The target was serine/threonine-protein phosphatase 1 from Escherichia coli.

Target sequence: MKQPAPVYQRIAGHQWRHIWLSGDIHGCLEQLRRKLWHCRFDPWRDLLISVGDVIDRGPQSLRCLQLLEQHWVCAVRGNHEQMAMDALASQQMSLWLMNGGDWFIALADNQQKQAKTALEKCQHLPFILEVHSRTGKHVIAHADYPDDVYEWQKDVDLHQVLWSRSRLGERQKGQGITGADHFWFGHTPLRHRVDIGNLHYIDTGAVFGGELTLVQLQ

Starting minibinder sequence: MSEELEKIYEKAFKKEEERPEYNEIISQAYWDIVMFGEDPKESLEDLLDEEEKEDLKILVKAVKKEKEK

Computed backbone of the complex, before any changes:
């Protein structure tokens, strides 16, 4: 099966002072602002990485989507970005609207055009980020890396990368993924982050009344 | 980050417990400019004393100068 390009992207950590990783934001801009303020994030020297799902459900989805334009922000594609792109391309909106895309319909016409343009750019978001940092090699994907052996550019099931919860559901098996030092995922809202071997699940339910997780990778 | 920005940032951060309105307004203004290029709303100034209003004016000018680099 041919993968859309780009699927994988590398980040050279030596270009940045600090690298911070955020769990699912889902339009929770105010929580993100507070976290960045308290960790003393410097947008002229530091990088913010998102696990995806920056839009839907929360109150400031358009503004969070617009953050992806900043040079100090990068992200992997989440299932909500994919649902939005698919809905706009097919003009079949029901799945996205049922999953919190109603903010798009509520926008004024000029803001809908801005959102549509920004969502179309999400086709360039990678599914997998490989970060080479001072603390090791980190791999970031929205939901899962659906293989027990990670390799750069390996052909994997991208639907599972965006949607799969099965690895987390089997947590008592306890084994990590080989090929990198740490794997970071969002997608499944949890009351507290869960760490199983070298697997780290950091969607802590910001949009559902939880506290947004922000992790310093470097 | 310029020395002016750093001074106001640190002042607001240190005042978080004592003067949370100041901290919140400075933080919000900072990020609105950094993220979206938007000036702070005039209604936010109503919550600030005269010294704090001057801090906000300095902040706005300094952040915009940094973004232009």
């Amino acid at each position: 099966m041919k993968q859309p390009a780009p699927v994988y992207q590398r980040i050279a950590g030596h270009q940045w002072r600090h690298i911070w990783l955020s769990g699912d934001i889902h339009g929770c801009l105010e929580q993100l602002r507070r976290k960045l303020w308290h960790c003393r994030f410097d947008p002229w020297r530091d990088l913010l990485i998102s696990v995806g799902d920056v839009i839907d459900r929360g109150p400031q989805s358009l503004r969070c989507l617009q953050l992806l334009e900043q040079h100090w922000v990068c992200a992997v594609r989440g299932n909500h970005e994919q649902m939005a792109m698919d809905a706009l391309a097919s003009q079949q909106m029901s799945l996205w609207l049922m999953n919190g895309g109603d903010w798009f319909i509520a926008l004024a016409d000029n803001q809908q055009k801005q959102a549509k343009t920004a969502l179309e750019k999400c086709q360039h978001l990678p599914f997998i980020l490989e970060v080479h940092s001072r603390t090791g090699k980190h791999v970031i994907a929205h939901a899962d890396y659906p293989d027990d052996v990670y390799e750069w550019q390996k052909d994997v099931d991208l639907h599972q990368v965006l949607w799969s919860r099965s690895r987390l559901g089997e947590r008592q098996k306890g084994q990590g993924i080989t090929g990198a030092d740490h794997f970071w995922f969002g997608h499944t809202p949890l009351r507290h982050r869960v760490d199983i071997g070298n697997l780290h699940y950091i969607d802590t339910g910001a949009v559902f009344g939880g506290e947004l997780t922000l992790v310093q990778l470097q | 980050m310029s020395e002016e920005l750093e001074k106001i940032y640190e002042k607001a951060f240190k005042k978080e417990e004592e003067r949370p309105e100041y901290n919140e307004i400075i933080s919000q203004a900072y990020w609105d400019i950094v993220m979206f290029g938007e000036d702070p709303k005039e209604s936010l100034e109503d919550l600030l004393d005269e010294e704090e209003k001057e801090d906000l004016k300095i902040l706005v000018k300094a952040v915009k100068k940094e973004k232009e680099k």

All structures, gains, losses and neutral effects described here were computed, not measured.

The first round applied p.Glu16Asp/p.Gln28Val to the binder, whose Glu16 and Gln28 only grazed target His38 and Arg33, respectively. The variant ranked level with the parent sequence, the best design so far, and was not kept. Val28 rested against target Arg33 and Asp16 had no steady partner, a rearrangement that apparently mattered little.

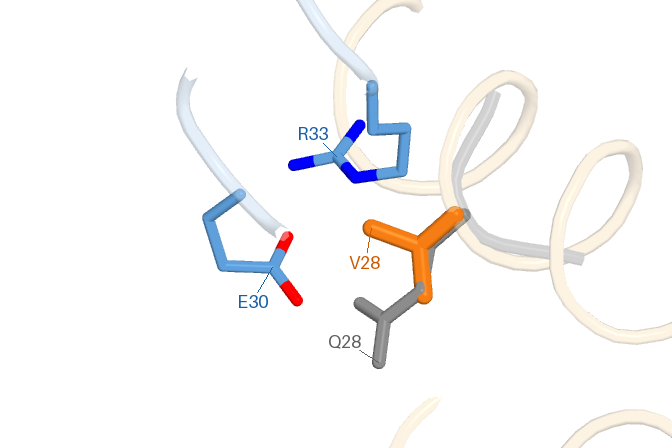
Binder p.Gln28Val near target Glu30 and Arg33, with the old side chain in gray, the new one in orange and target residues in blue. The close-ups each come from a single predicted structure, whose polar contacts are dashed; the description keeps to bonds found in a majority of the models.

In p.Glu10Lys/p.Ser27Gln, the original glutamate formed a salt bridge with target Arg40 and the serine lay against target Trp37. The predicted effect was neutral, and the parent sequence stayed. Lys10 put a positive charge near target Arg40, while Gln27 added contact with target Arg34; the effects may have been small or may have cancelled.

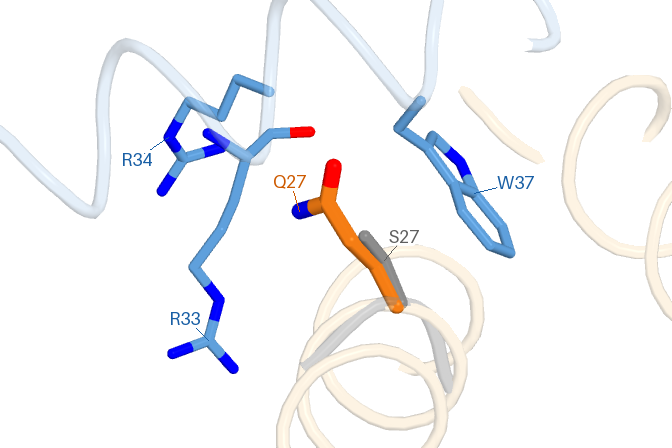
Binder p.Ser27Gln with target Arg33, Arg34 and Trp37.

The replacements p.Glu16His/p.Glu38Asp altered one glutamate at the edge of target His38 and another salt-bridged to target Arg63. This variant ranked lower and was discarded. His16 found no lasting contact and the shorter Asp38 kept the bridge, so the contacts offered no clear explanation.

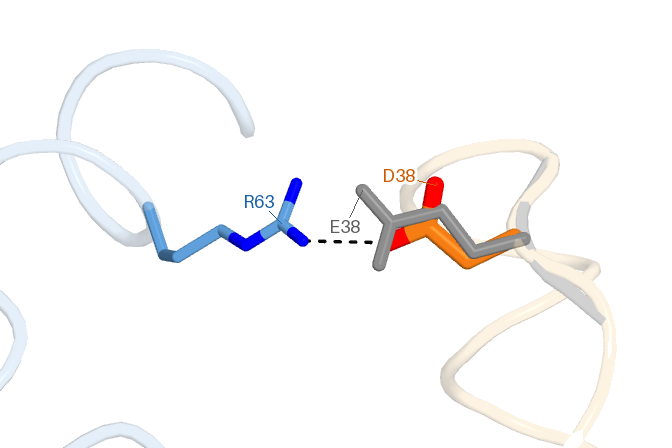
Binder p.Glu38Asp beside target Arg63.

Next came p.Ala12Leu/p.Glu66Lys, where the alanine scarcely reached target Trp37 and the glutamate leaned on target Trp44. The pair was expected to hurt and was dropped. Leu12 and Lys66 packed against those same tryptophans, but binder Phe13 lost target His38 and binder Val34 lost target Trp72. The added bulk at position 12 may have unsettled the fit, although it was never tested alone.

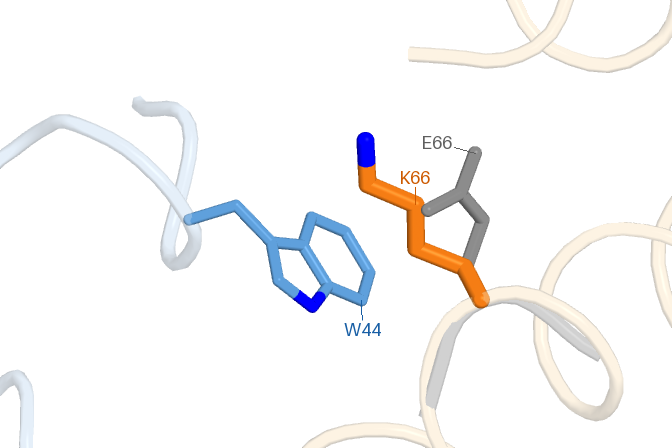
Binder p.Glu66Lys beside target Trp44.

With p.Glu10Lys/p.Ser27Phe, the bridge to target Arg40 and the serine on target Trp37 were changed again. The result was a predicted loss, and the parent sequence remained. Phe27 spread over target Arg33, Arg34 and Trp37, Lys10 hardly met Arg40, and binder Phe36 left target Leu67. Since Lys10 had been tolerated alongside Gln27, the comparison implicated the phenylalanine, perhaps too bulky and rigid for this site.

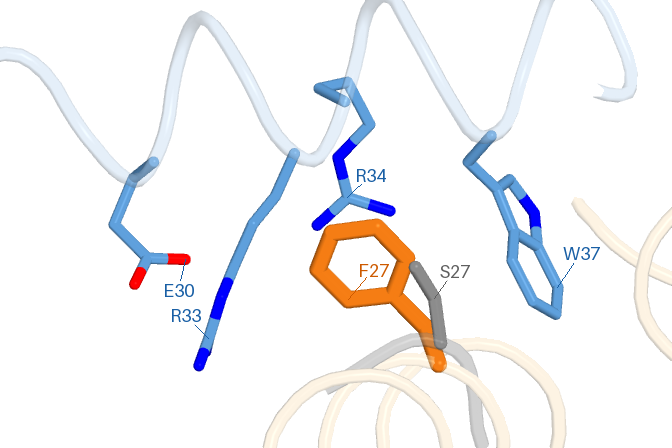
Binder p.Ser27Phe among target Glu30, Arg33, Arg34 and Trp37.

The round testing p.Asn23Ala/p.Glu66Gln replaced an asparagine that brushed target Trp37 and the glutamate on target Trp44. It came out even in the prediction and was not retained. Ala23 had no stable contact and Gln66 stayed on the tryptophan, suggesting that this packing did not need a negative charge.

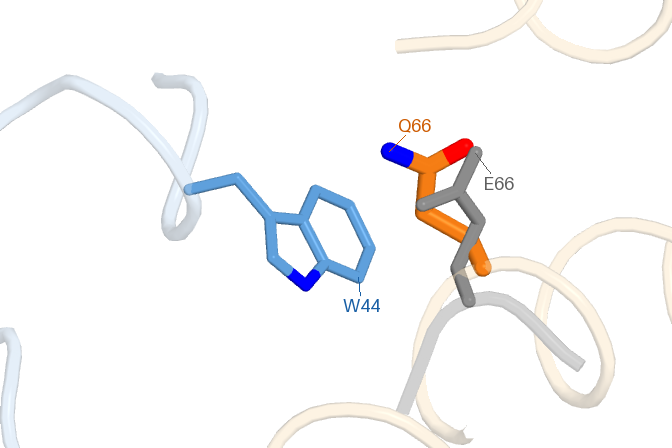
Binder p.Glu66Gln beside target Trp44.

Before p.Phe13Glu/p.Glu16Tyr, the binder's phenylalanine covered target Trp37, His38 and Arg40, while its glutamate only skimmed His38. The change was computed to be unfavorable and was rejected. Glu13 formed a salt bridge with target Arg40, binder Glu10 lost its own, and Tyr16 remained marginal. An exposed ion pair probably made a poor substitute for hydrophobic packing.

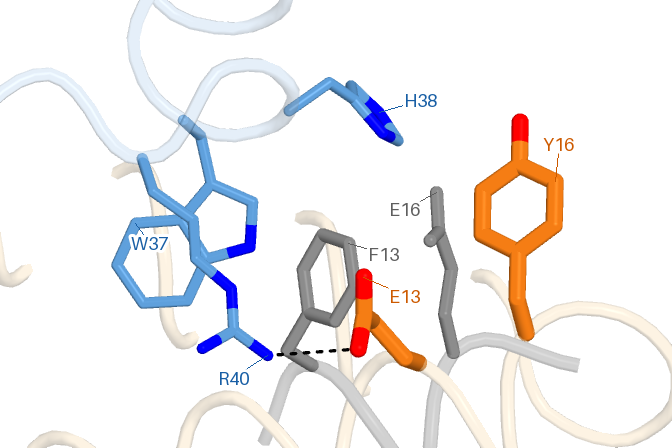
Binder p.Phe13Glu/p.Glu16Tyr with target Trp37, His38 and Arg40.

The pair p.Tyr9Arg/p.Met35Ile involved the binder's first two helices. The tyrosine had packed against target Trp37 and Arg40 and hydrogen-bonded to the Trp37 backbone; the methionine had touched target Leu29, Arg33, Leu67 and Trp72. The variant ranked higher and became the parent sequence. Arg9 retained both packing partners despite the like charge of target Arg40. Ile35 sat against target Leu67, Gln70 and Trp72, preserving a backbone hydrogen bond to Gln70, and binder Trp31 gained a hydrogen bond to the backbone of target Arg33. The branched, less flexible isoleucine may have suited this hydrophobic patch, but the round did not separate the two replacements.

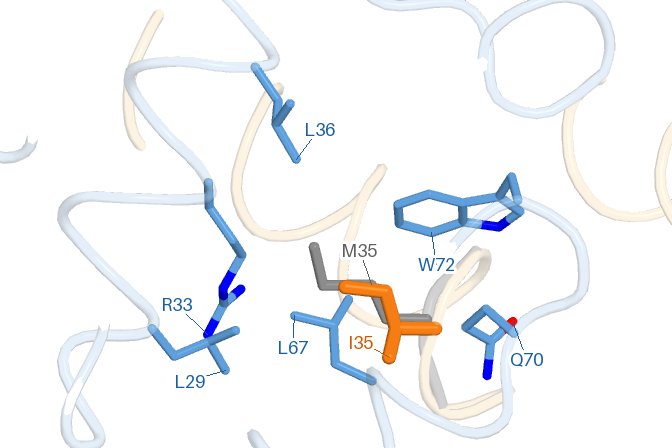
Binder p.Met35Ile with target Leu29, Arg33, Leu36, Leu67, Gln70 and Trp72.

On this background, p.Asn23Trp/p.Tyr30Met replaced two neighbors of target Trp37, the asparagine now hydrogen-bonded to it and the tyrosine packed against it. Neither gain nor loss was predicted, and the pair was set aside. Both new side chains touched target Trp37, with Trp23 extending to target His38 and Met30 to target Pro43. Lost hydrogen bonds may have offset the wider packing.

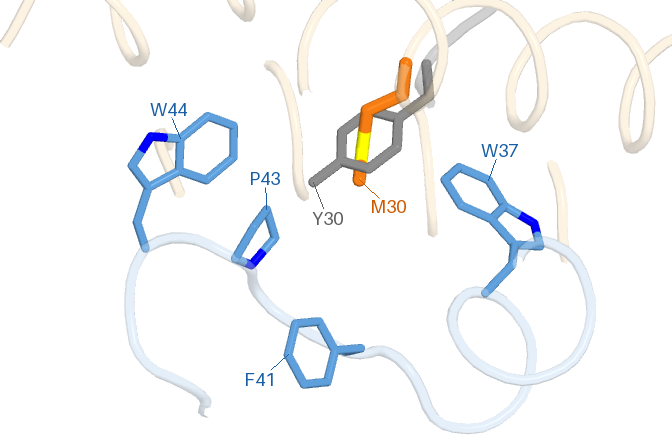
Binder p.Tyr30Met near target Trp37, Phe41, Pro43 and Trp44.

Near the binder's termini, p.Met1Asn/p.Lys67Thr changed residues in faint contact with target Asp42 and Trp44, respectively. The ranking hardly moved, so the parent sequence stood. Asn1 made a backbone hydrogen bond to target Asp42 and Thr67 settled on target Trp44, but these peripheral contacts seemed to add little.

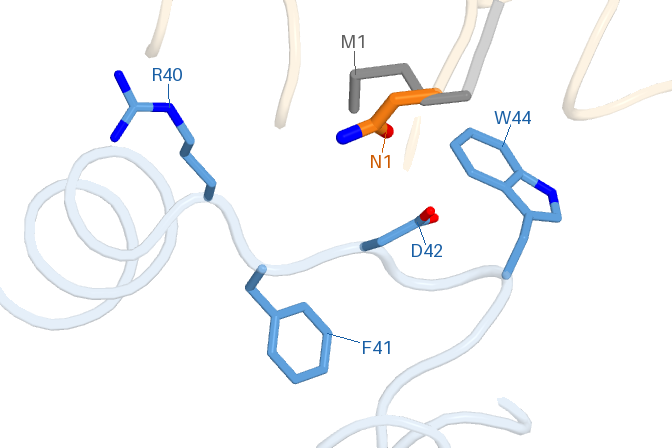
Binder p.Met1Asn near target Arg40, Phe41, Asp42 and Trp44.

Aromatic rings were introduced by p.Arg9Phe/p.Ser27Trp, in place of the arginine on target Trp37 and Arg40 and the serine on Trp37. The design came out behind in the prediction and was abandoned. Phe9 kept only target Trp37, whereas Trp27 met target Arg33, Arg34 and Trp37, and binder Tyr30 lost its hold on Trp37. Crowding at position 27 was again plausible, though removing Arg9 could also have contributed.

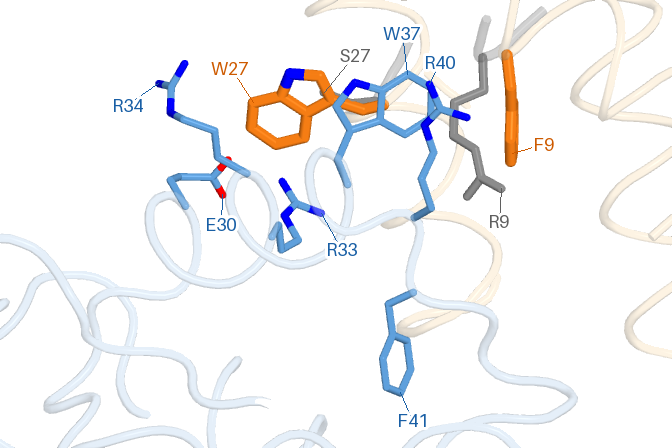
Binder p.Arg9Phe/p.Ser27Trp with target Glu30, Arg33, Arg34, Trp37, Arg40 and Phe41.

In p.Tyr30Phe/p.Glu66Arg, the outgoing tyrosine rested on target Trp37 and the glutamate on target Trp44. The combination was computed to be favorable, and both replacements were carried forward. Phe30 spanned target Trp37, Pro43 and Trp44, Arg66 remained on Trp44, and binder Met1 and Leu5 also gained contact with that residue. Removing the hydroxyl probably let the ring settle onto this nonpolar surface, although a contribution from Arg66 could not be excluded.

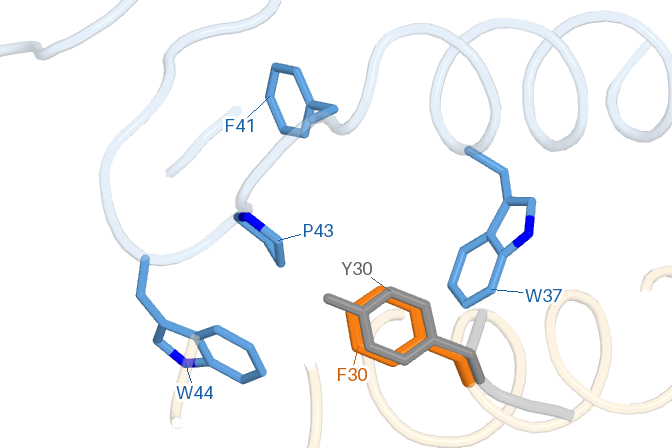
Binder p.Tyr30Phe near target Trp37, Phe41, Pro43 and Trp44.

Two adjacent acids entered with p.Ser27Glu/p.Gln28Glu, where the serine had contacted target Trp37 and the glutamine had grazed target Arg33. The variant ranked alongside the parent sequence and was not adopted. Glu27 packed along target Arg33, Arg34 and Trp37 and formed a salt bridge with Arg33, which Glu28 also touched. Binder Glu24 lost its bridge to target Arg34, so one ion pair may simply have been traded for another.

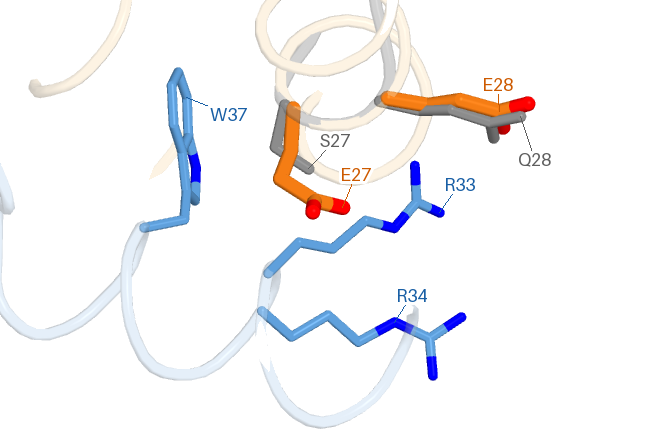
Binder p.Ser27Glu/p.Gln28Glu with target Arg33, Arg34 and Trp37.

The replacements p.Arg9Tyr/p.Gln28Glu restored the starting tyrosine and again changed the glutamine bordering target Arg33. By then, binder Arg9 both packed against target Trp37 and Arg40 and hydrogen-bonded to the backbones of target Arg40 and Phe41. A predicted loss followed, leaving the parent sequence in place. Tyr9 kept the packing but bonded to the backbone of target Trp37 instead, and Glu28 made little contact. As Glu28 had been tolerated in the preceding round, losing the arginine's hydrogen bonds was the likelier cause.

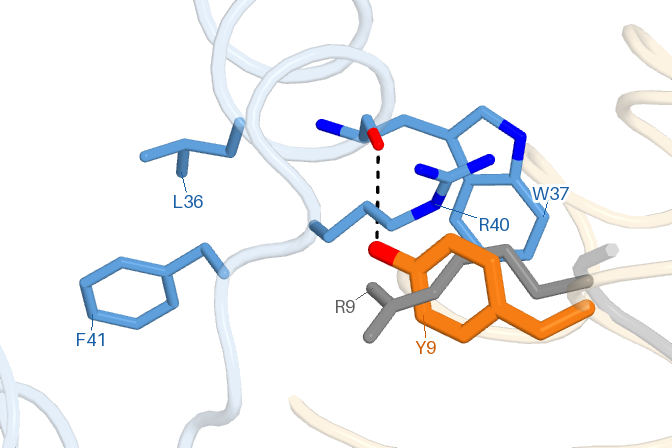
Binder p.Arg9Tyr near target Leu36, Trp37, Arg40 and Phe41.

With p.Glu16Gln/p.Ile35Tyr, the binder exchanged a glutamate now hydrogen-bonded to target His38 and the isoleucine on target Leu67, Gln70 and Trp72. This design ranked lower and was not kept. Gln16 had no steady partner, while Tyr35 lay against target Leu36, Phe41, Pro43 and Trp72. Binder Phe30 lost target Pro43 and Trp44, suggesting that the two rings competed for space, though the missing His38 bond may also have counted.

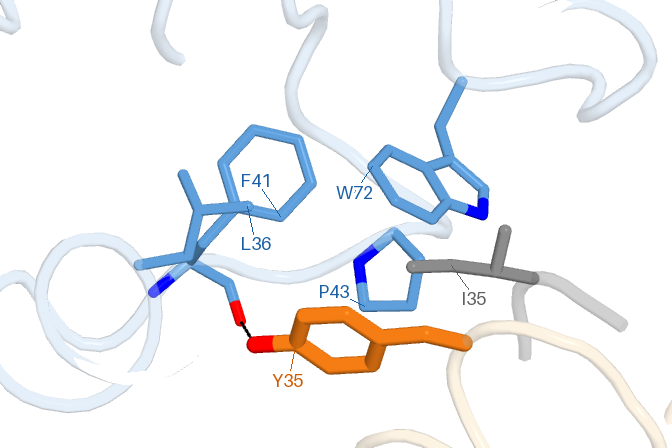
Binder p.Ile35Tyr with target Leu36, Phe41, Pro43 and Trp72, the old binder superimposed on the new pose.

The next round, p.Phe13Leu/p.Ser27Glu, changed the phenylalanine over target Trp37, His38 and Arg40 and the serine on Trp37. It came out slightly ahead in the prediction and became the parent sequence. Leu13 held all three partners, and binder Glu16 gained packing against target His38. Glu27 again bridged to target Arg33 and also hydrogen-bonded to the backbone of target Arg34. Preserved hydrophobic cover and added polar contacts may together have explained the small gain.

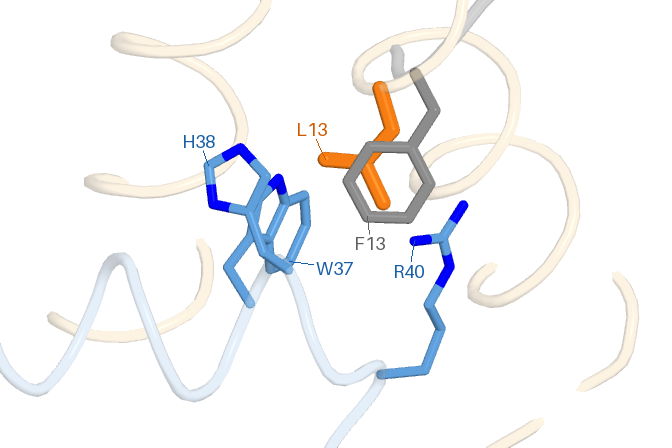
Binder p.Phe13Leu with target Trp37, His38 and Arg40.

In p.Glu27Gln/p.Arg66Met, the glutamate had engaged target Arg33, Arg34 and Trp37, and the arginine had lain on target Trp44. The computed effect was neutral, and neither replacement was taken up. Gln27 touched only target Trp37 and Met66 stayed on Trp44. Binder Glu24 recovered its bridge to target Arg34, possibly compensating for the one removed.

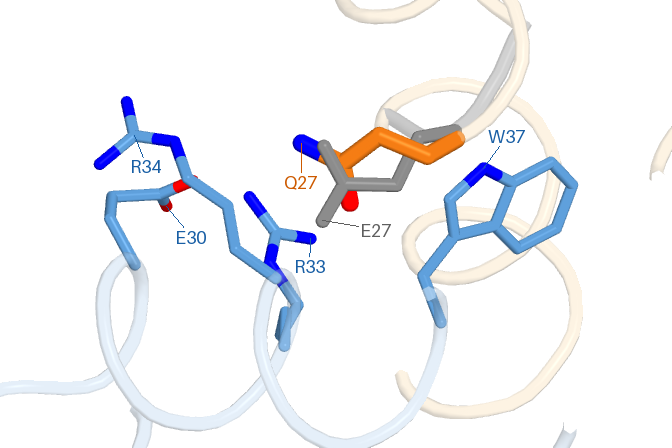
Binder p.Glu27Gln near target Glu30, Arg33, Arg34 and Trp37.

Charged side chains replaced two aromatics in p.Trp31Lys/p.Phe36Asp. The tryptophan had packed against target Arg33, Leu36 and Trp72 and bonded to the Arg33 backbone, while the phenylalanine had contacted target Leu29, Arg63 and Gln66. The predicted loss was large, and the variant was rejected. The binder shifted on the target, with Lys31 bridging to target Glu30 and Asp36 to target Arg33 and Arg63. These salt bridges apparently could not make up for the lost aromatic packing, although the share of each replacement was unresolved.

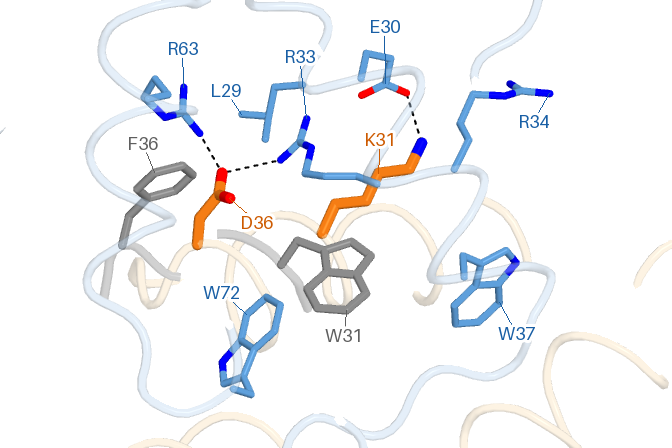
Binder p.Trp31Lys/p.Phe36Asp with target Leu29, Glu30, Arg33, Arg34, Trp37, Arg63 and Trp72.

The pair p.Glu27Gln/p.Arg66Ala revisited the glutamate bridged to target Arg33 and the arginine on target Trp44. It was expected neither to help nor to hurt, and the parent sequence was retained. Gln27 kept only target Trp37, and binder Glu24 again paired with target Arg34. Ala66 still touched target Trp44 and made a backbone hydrogen bond to it, implying that a long side chain was unnecessary there.

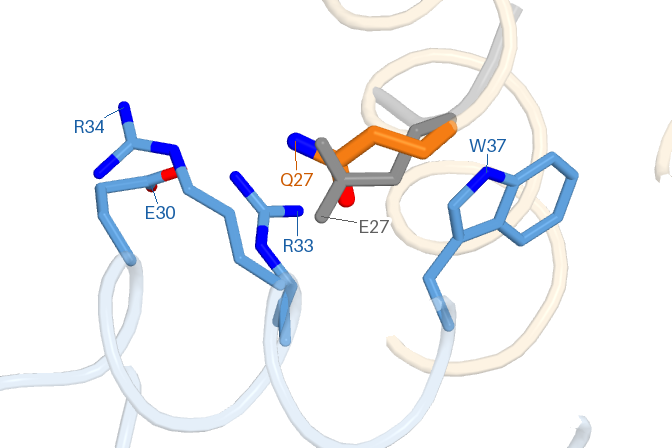
Binder p.Glu27Gln shown with target Glu30, Arg33, Arg34 and Trp37.

The best design overall carried p.Tyr9Arg/p.Phe13Leu/p.Ser27Glu/p.Tyr30Phe/p.Met35Ile/p.Glu66Arg. It ranked far higher than the starting design, and its interface was predicted with confidence.

Final sequence: MSEELEKIREKALKKEEERPEYNEIIEQAFWDIVIFGEDPKESLEDLLDEEEKEDLKILVKAVKKRKEK

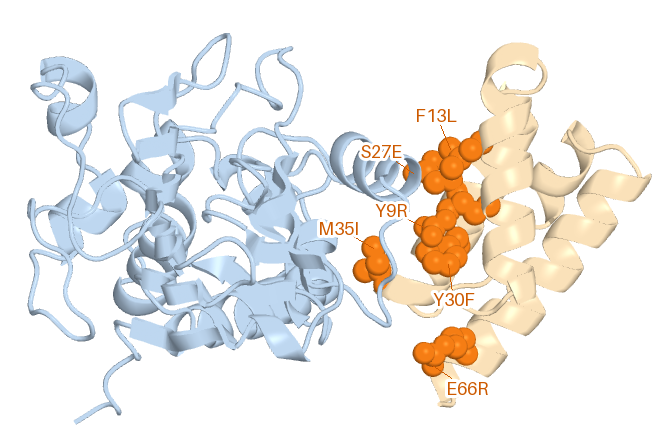
The whole final complex, with the target in pale blue, the binder in pale orange and side chains that differ from the start as orange spheres.

Taken together, the predictions favored a hydrophobic face on the binder's second helix: Phe30 across target Trp37, Pro43 and Trp44, Trp31 against target Arg33, Leu36 and Trp72, compact Val34 and Ile35 beside target Trp72, and Phe36 on target Leu29. On the first helix, they favored an arginine at position 9 reaching the backbone of target Arg40 and Phe41, and a nonpolar residue at position 13 over target Trp37 and His38. Binder position 27 accepted serine, glutamine or glutamate, and position 66 tolerated varied side chains. Binder Glu10 and Glu38 complemented target Arg40 and Arg63, and Glu16 bonded to target His38, though their individual worth was not isolated. With the caution that replacements came in pairs, the predictions argued against large aromatics at binder positions 27 and 35, against charge at position 13, and most strongly against exchanging the rings at positions 31 and 36 for salt bridges.